User: The target is the heterocyst differentiation protein from Cyanophyceae.

Target sequence: MEKIEQYRQSIEELLISHADSDSSDLDIESQLILDTKNAHYQLLELGWEGMKRIYNCVMHLDIKDGKIWIQRNMIDVDIAQELLEIGIKKEDIVLGLHPPYKRPYTGYGVA

Starting minibinder: SKVLTPAELLLRQKREFDEIASDVKAKVTSKVSLKEFEKLVKNFTEEMRVFAEENGVEDLFKEIMQ

The predicted pose of the binder on its target:
């Protein structure tokens, strides 16, 4: 309970820190999707770049079985490293964006 | 922070592969067999090939895997 609440708060703060509130110049906004009940957390970007529709999930994290799963990372930041810097245990971070065979070689949790 | 293009994502996969492969290759002893290392390289290569095919960056894949 207490660990899961700490992990939820850490994920929310991390996603907020990456949200781009100045996208008005490019008609693109960031949206946080925080499904706290099911422990699914997303940062989306959406809008228009000229005539091109922008709609993209930039980051997706879950809490599953007491661990943080990084399911998607489309930015040039190592968000697993950022979670370590917040104080989250390395074994509690699972790189879900990698196939299962690769995870033992990353030094992070394997699920 | 910058949202990465498919080409940039493939290049990130290649760098991650090179780092892991180098570390595992250095441990090819009683801890990691040569056969296990070769399987890892094969799996990484196939993973990147599928990504490149799905995202239209096959020419880049061929270039960086030469």
């Amino acid at each position: 309970m207490e660990k899961i609440e700490q992990y939820r708060q850490s994920i929310e703060e991390l996603l907020i820190s990456h949200a781009d509130s100045d996208s008005s110049d490019l008609d693109i906004e960031s949206q946080l999707i925080l499904d706290t009940k099911n422990a699914h957390y997303q940062l989306l970007e959406l809008g228009w770049e000229g005539m091109k529709r922008i709609y993209n999930c930039v980051m997706h994290l879950d809490i599953k079985d007491g661990k943080i799963w990084i399911q998607r990372n489309m930015i040039d930041v190592d968000i697993a490293q950022e979670l370590l810097e917040i104080g989250i245990k390395k074994e509690d971070i699972v790189l879900g964006l990698h196939p299962p065979y690769k995870r033992p070689y990353t030094g992070y949790g394997v699920a | 922070s910058k949202v990465l293009t498919p080409a940039e994502l493939l290049l990130r996969q290649k760098r991650e592969f090179d780092e892991i492969a180098s570390d595992v290759k250095a441990k090819v002893t009683s801890k990691v067999s040569l056969k296990e290392f070769e399987k890892l390289v094969k799996n990484f290569t196939e993973e990147m090939r599928v990504f490149a095919e799905e995202n239209g960056v096959e020419d880049l894949f061929k270039e960086i895997m030469q």

All structures and outcomes here are computed predictions, not laboratory measurements.

The first step makes R12->W and L40->Y in the binder. R12 hydrogen-bonds to the backbone of target N73 and I75, and L40 rests against target Y101 and Y105. Is this variant a predicted improvement?

Advisor: No, it is predicted to bind less well. No reliable pose emerges, so contacts cannot explain why. Either bulky ring might fit poorly.

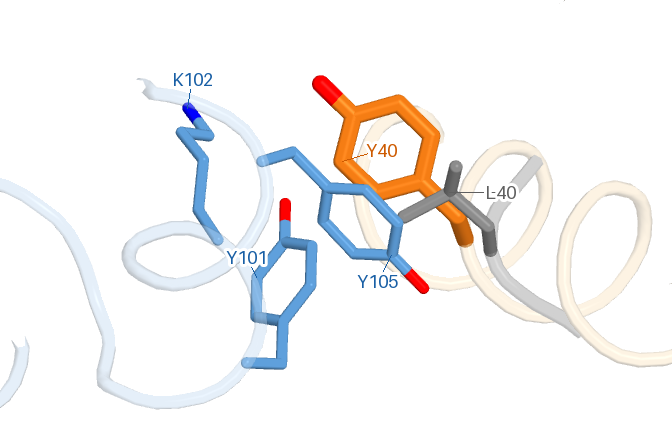
L40->Y beside target Y101, K102 and Y105, with the old side chain gray, the new one orange and target residues blue. Throughout, dashed lines are the polar contacts of just the one model drawn; the discussion ignores those that don't recur across predictions.

User: Can L40->K alone, changing that same leucine against the target's tyrosines, out-bind the parent sequence?

Advisor: No, it is predicted to fall far short. Its placement is uncertain, but a charge probably suits this aromatic patch much less than leucine does.

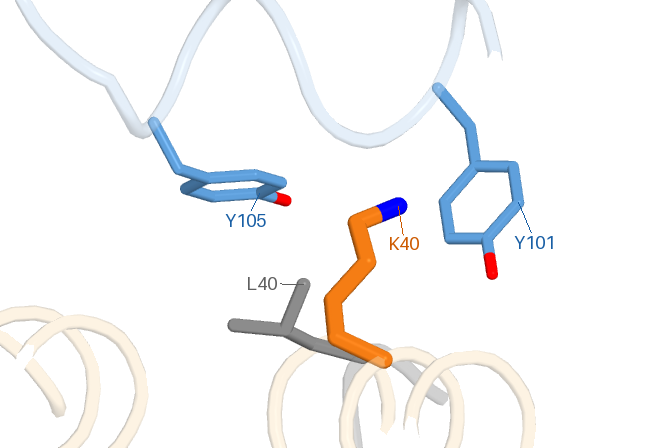
L40->K beside target Y101 and Y105.

User: Next, L40->F comes with L4->V. Binder L4 lies against the target's M74, I75 and D76 loop, sharing a backbone hydrogen bond with M74. Is affinity expected to increase?

Advisor: No, a decrease is expected. Both new residues keep the old contacts, but binder E36 loses its hydrogen bond to target Y105. The larger F40 may nudge that tyrosine, though valine could also contribute.

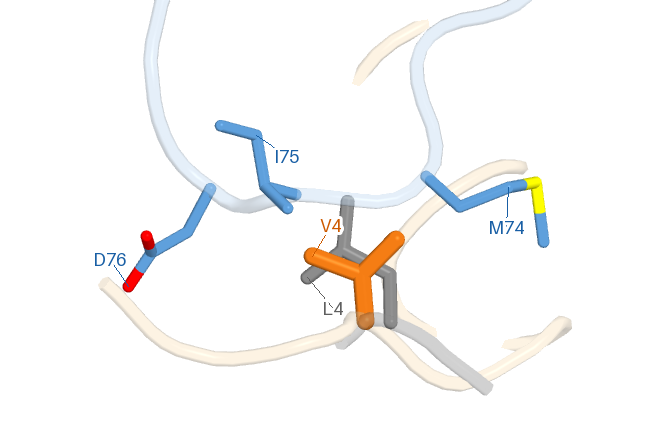
L4->V beside target M74, I75 and D76.

User: L4->P changes that loop contact, and E36->I changes the hydrogen-bond partner of target Y105. True or false: together they would impair recognition?

Advisor: True, predicted recognition is severely impaired, with no dependable pose. Proline has no backbone NH and isoleucine's side chain cannot hydrogen-bond, so either might remove an anchor.

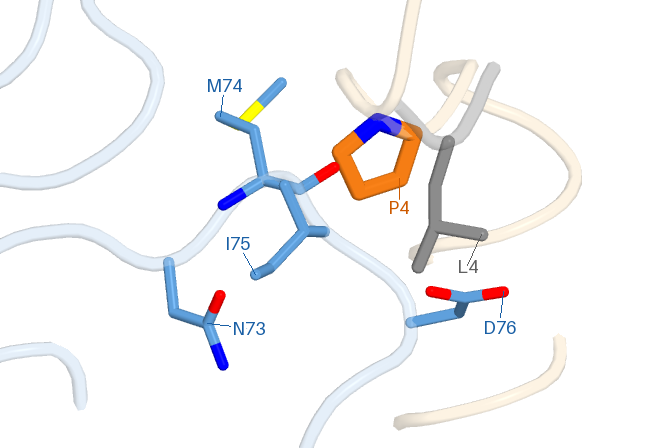
L4->P, overlaid on the parent sequence's pose, beside target N73, M74, I75 and D76.

User: Now take I20->V, N43->G and E47->R. Binder I20 touches target Y105, and N43 touches and hydrogen-bonds to Y101. Binder E47 meets target P99, hydrogen-bonds to Y101 and forms a salt bridge with K102. Does this sacrifice binding strength?

Advisor: Yes, much of the predicted strength is lost, and the pose is unresolved. Arginine may repel target K102 and glycine may loosen the binder's second helix, but the effects cannot be separated.

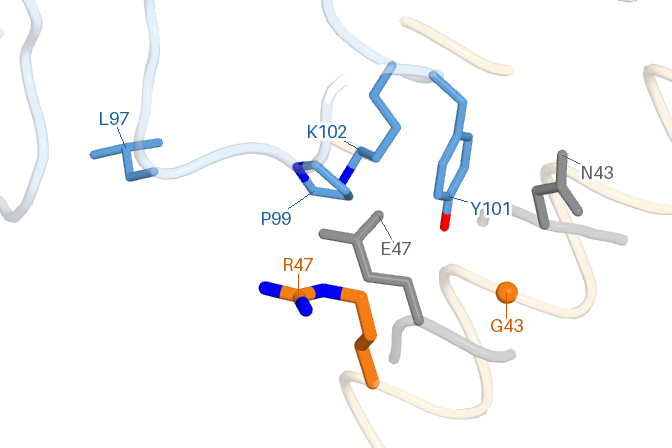
E47->R and N43->G beside target L97, P99, Y101 and K102.

User: Binder K2 hydrogen-bonds through its backbone to target D76. Is K2->H an improvement over the parent sequence?

Advisor: No, it is predicted to be on par, so the starting design remains the parent sequence. H2 only grazes target M74, I75 and D76, suggesting that those hydrogen bonds are dispensable.

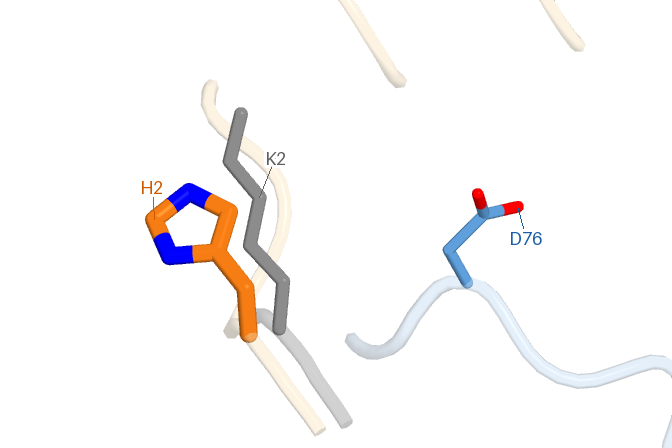
K2->H beside target D76.

User: K2->R changes the same neighbor of target D76, and K31->E changes a binder loop residue with no lasting target contact. Can this pair out-bind the parent sequence?

Advisor: Yes, it is predicted to, and both replacements carry forward. R2 keeps the backbone bonds to D76, while binder S1 gains a hydrogen bond to target H18. That bond or the altered charge may help, but neither replacement can be credited alone.

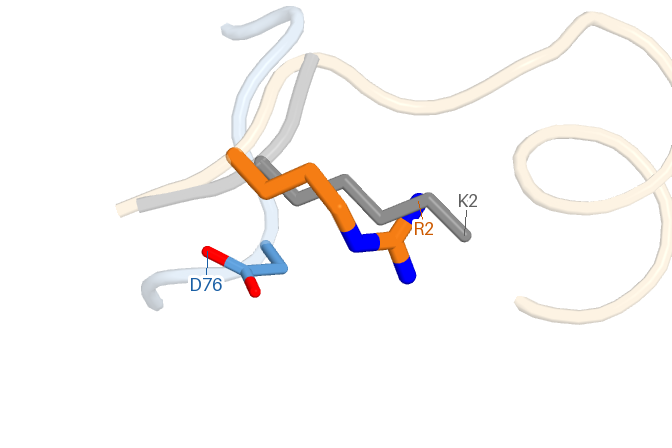
K2->R beside target D76.

User: Binder N43 lies against target Y101 and makes a backbone hydrogen bond to it. Is N43->E expected to increase affinity?

Advisor: No, a decrease is expected. E43 keeps both interactions, while binder S1 loses its contact with target I75. The local contacts do not explain the decline.

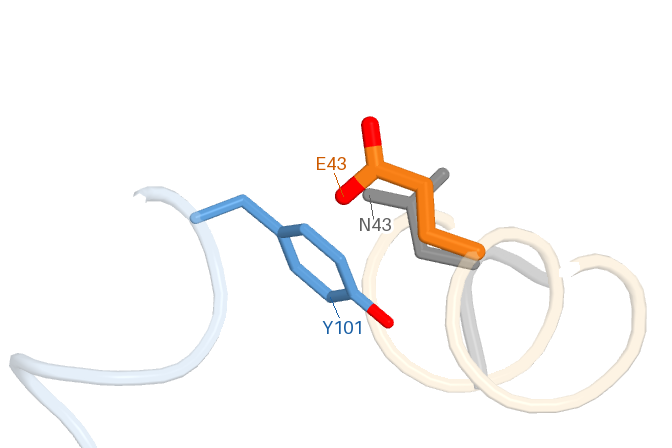
N43->E beside target Y101.

User: Consider E16->D, I20->A and E47->D. Binder E16 brushes target H98 and K102, I20 meets Y105, and E47 engages P99, Y101 and K102. True or false: recognition would suffer?

Advisor: True, modelled recognition suffers greatly, and no trustworthy pose emerges. All three side chains are shorter, so they may no longer reach their partners.

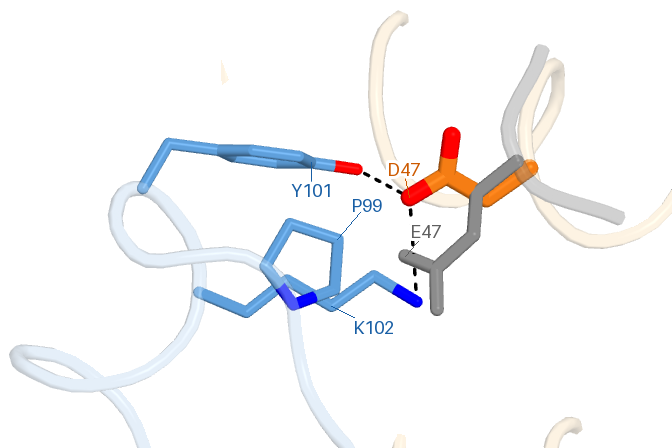
E47->D beside target P99, Y101 and K102.

User: This step pairs S1->N with L4->F. Binder S1 bonds to target H18 and touches I75, while L4 bonds to M74 and lies against I75 and D76. Is binding strength sacrificed?

Advisor: Yes, predicted strength drops. Both positions keep their contacts, N1 adds hydrogen bonds to target S21 and D22, and binder V3 reaches target M74. However, binder R2 loses a bond to target D76, and binder R12 loses its bonds to N73 and I75. The binder's N-terminal segment may sit less well despite the added contacts.

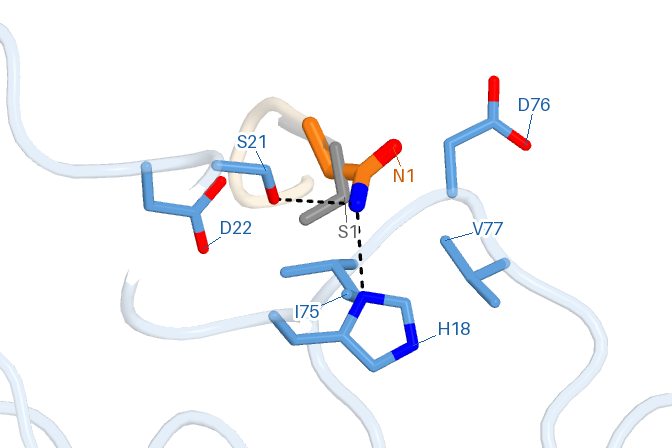
S1->N beside target H18, S21, D22 and I75.

User: What about R2->E, V3->N and L4->F? Binder R2 bonds to target D76, V3 touches V58, and L4 holds the M74 loop. Is this an improvement?

Advisor: No, it is a large predicted setback, without a reliable pose. Glutamate near target D76 may be repelled, and polar asparagine may suit V58 poorly, but no single cause is isolated.

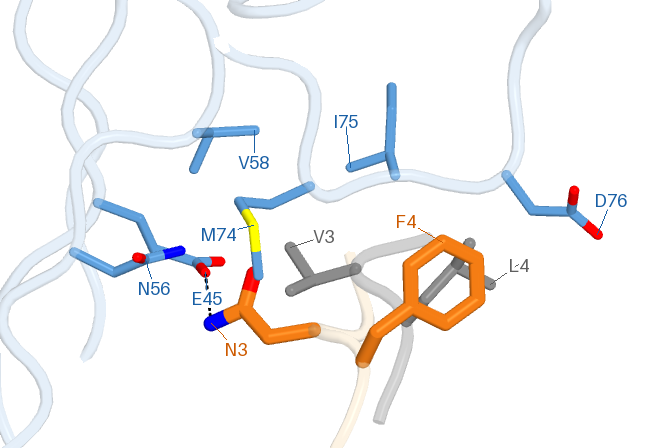
L4->F and V3->N beside target E45, N56, V58, M74, I75 and D76.

User: Binder F44 presses against target Y101 and K102, with a backbone hydrogen bond to Y101. Can F44->W out-bind the parent sequence?

Advisor: No, the prediction is a tie, and F44 stays. W44 keeps the bond and the K102 contact but no longer packs against Y101. Binder S1 gains a bond to target D22, and I20 reaches target T106, so gains and losses may cancel.

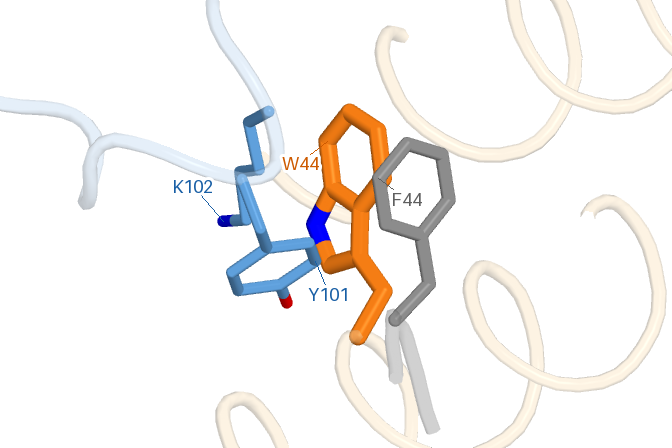
F44->W beside target Y101 and K102.

User: R12->V removes the binder side chain that bonds to the backbone of target N73 and I75. Is affinity expected to increase?

Advisor: No, essentially no change is expected, and R12 stays. V12 makes no lasting target contact, so the arginine's bonds apparently add little, perhaps because water can satisfy the same groups.

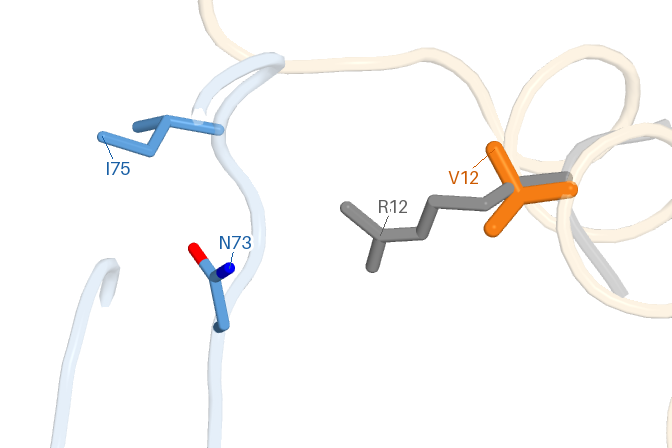
R12->V beside target N73 and I75.

User: F44->M changes the ring lying against target Y101 and K102. True or false: it would impair recognition?

Advisor: False, predicted recognition improves, and M44 joins the parent sequence. It keeps phenylalanine's contacts, and binder I20 now touches target K102. Flexible methionine may fit here more comfortably than either aromatic side chain.

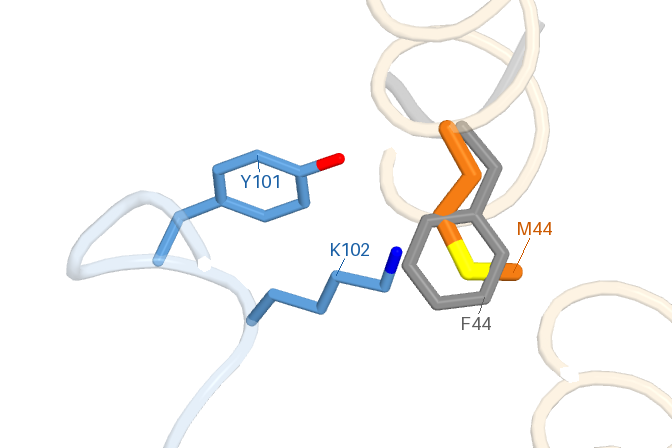
F44->M beside target Y101 and K102.

User: Now take R2->W, T29->G and K35->E. Binder R2 has backbone bonds to target D76, while T29 in the loop and K35 in the second helix have no persistent target contact. Does this sacrifice binding strength?

Advisor: No, predicted strength improves, and all three carry forward. W2 trades the D76 bonds for packing against target H18, L43, V58 and I75. Binder S1 leaves H18 and I75 to bond with target E45, and binder V3 moves from V58 to target N56 and M74. G29 and E35 make no lasting contact. Covering a largely nonpolar patch with tryptophan is a plausible cause, though the other replacements may contribute.

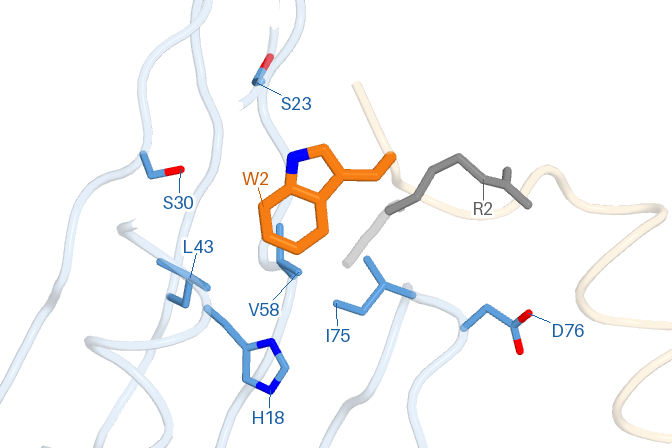
R2->W beside target H18, L43, V58, I75 and D76.

User: Next are V3->I, L4->V and I20->E. Binder V3 touches target E45, N56 and M74, L4 holds the M74 loop, and I20 meets target K102. Is this an improvement over the parent sequence?

Advisor: No, predicted binding is far worse, and the pose is uncertain. Glutamate may disrupt nonpolar packing at position 20, or the reshaped side chains at 3 and 4 may fit poorly.

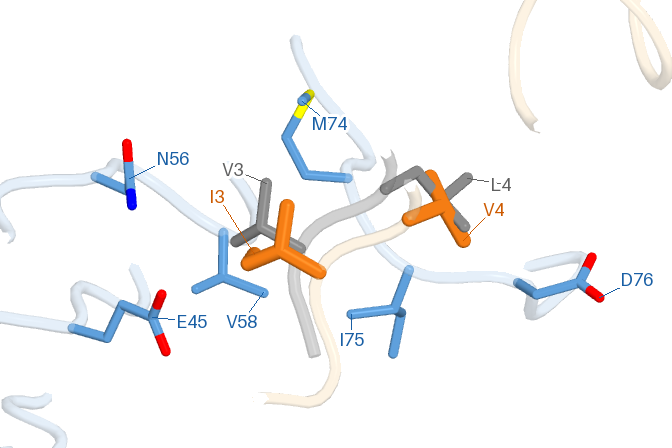
V3->I and L4->V beside target E45, N56, V58, M74, I75 and D76.

User: Which design ranks best overall?

Advisor: The one carrying K2->W, T29->G, K31->E, K35->E and F44->M. It is predicted to bind far better than the start, with a confidently modelled interface.

Its sequence: SWVLTPAELLLRQKREFDEIASDVKAKVGSEVSLEEFEKLVKNMTEEMRVFAEENGVEDLFKEIMQ

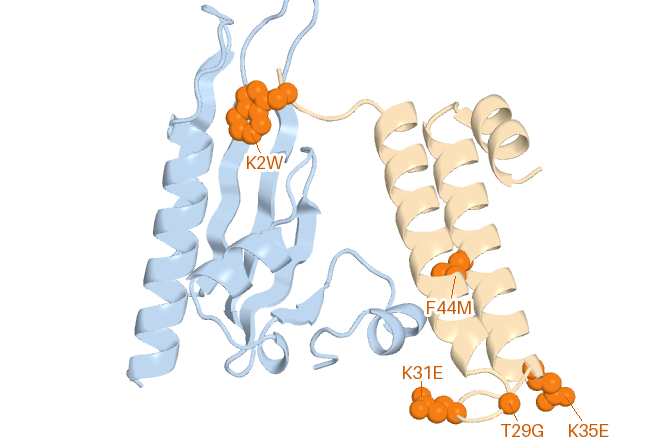
The whole final complex, with the target pale blue, the binder pale orange and side chains that differ from the start as orange spheres.

User: What does this target want from a binder?

Advisor: The predictions favor two contact regions. In one, the binder's N-terminal segment supplies nonpolar side chains: tryptophan at 2 against target H18, L43, V58 and I75, valine at 3, and leucine at 4, whose backbone pairs with target M74.

In the other, the binder's helices meet target Y101, K102 and Y105. Here the predictions favor leucine at 40, asparagine over glutamate at 43, and methionine over aromatic rings at 44. The best design also keeps nonpolar I20 and V24, E36 for its hydrogen bond to target Y105, and E47 for its salt bridge to target K102. Binder R12 appears less important.

The predictions argue directly against lysine at 40 and glutamate at 43. Variants with rings at 40, or with replacements at 3, 4, 20, 36 or 47, also fare worse, although those changes always come with others, so their individual costs are uncertain.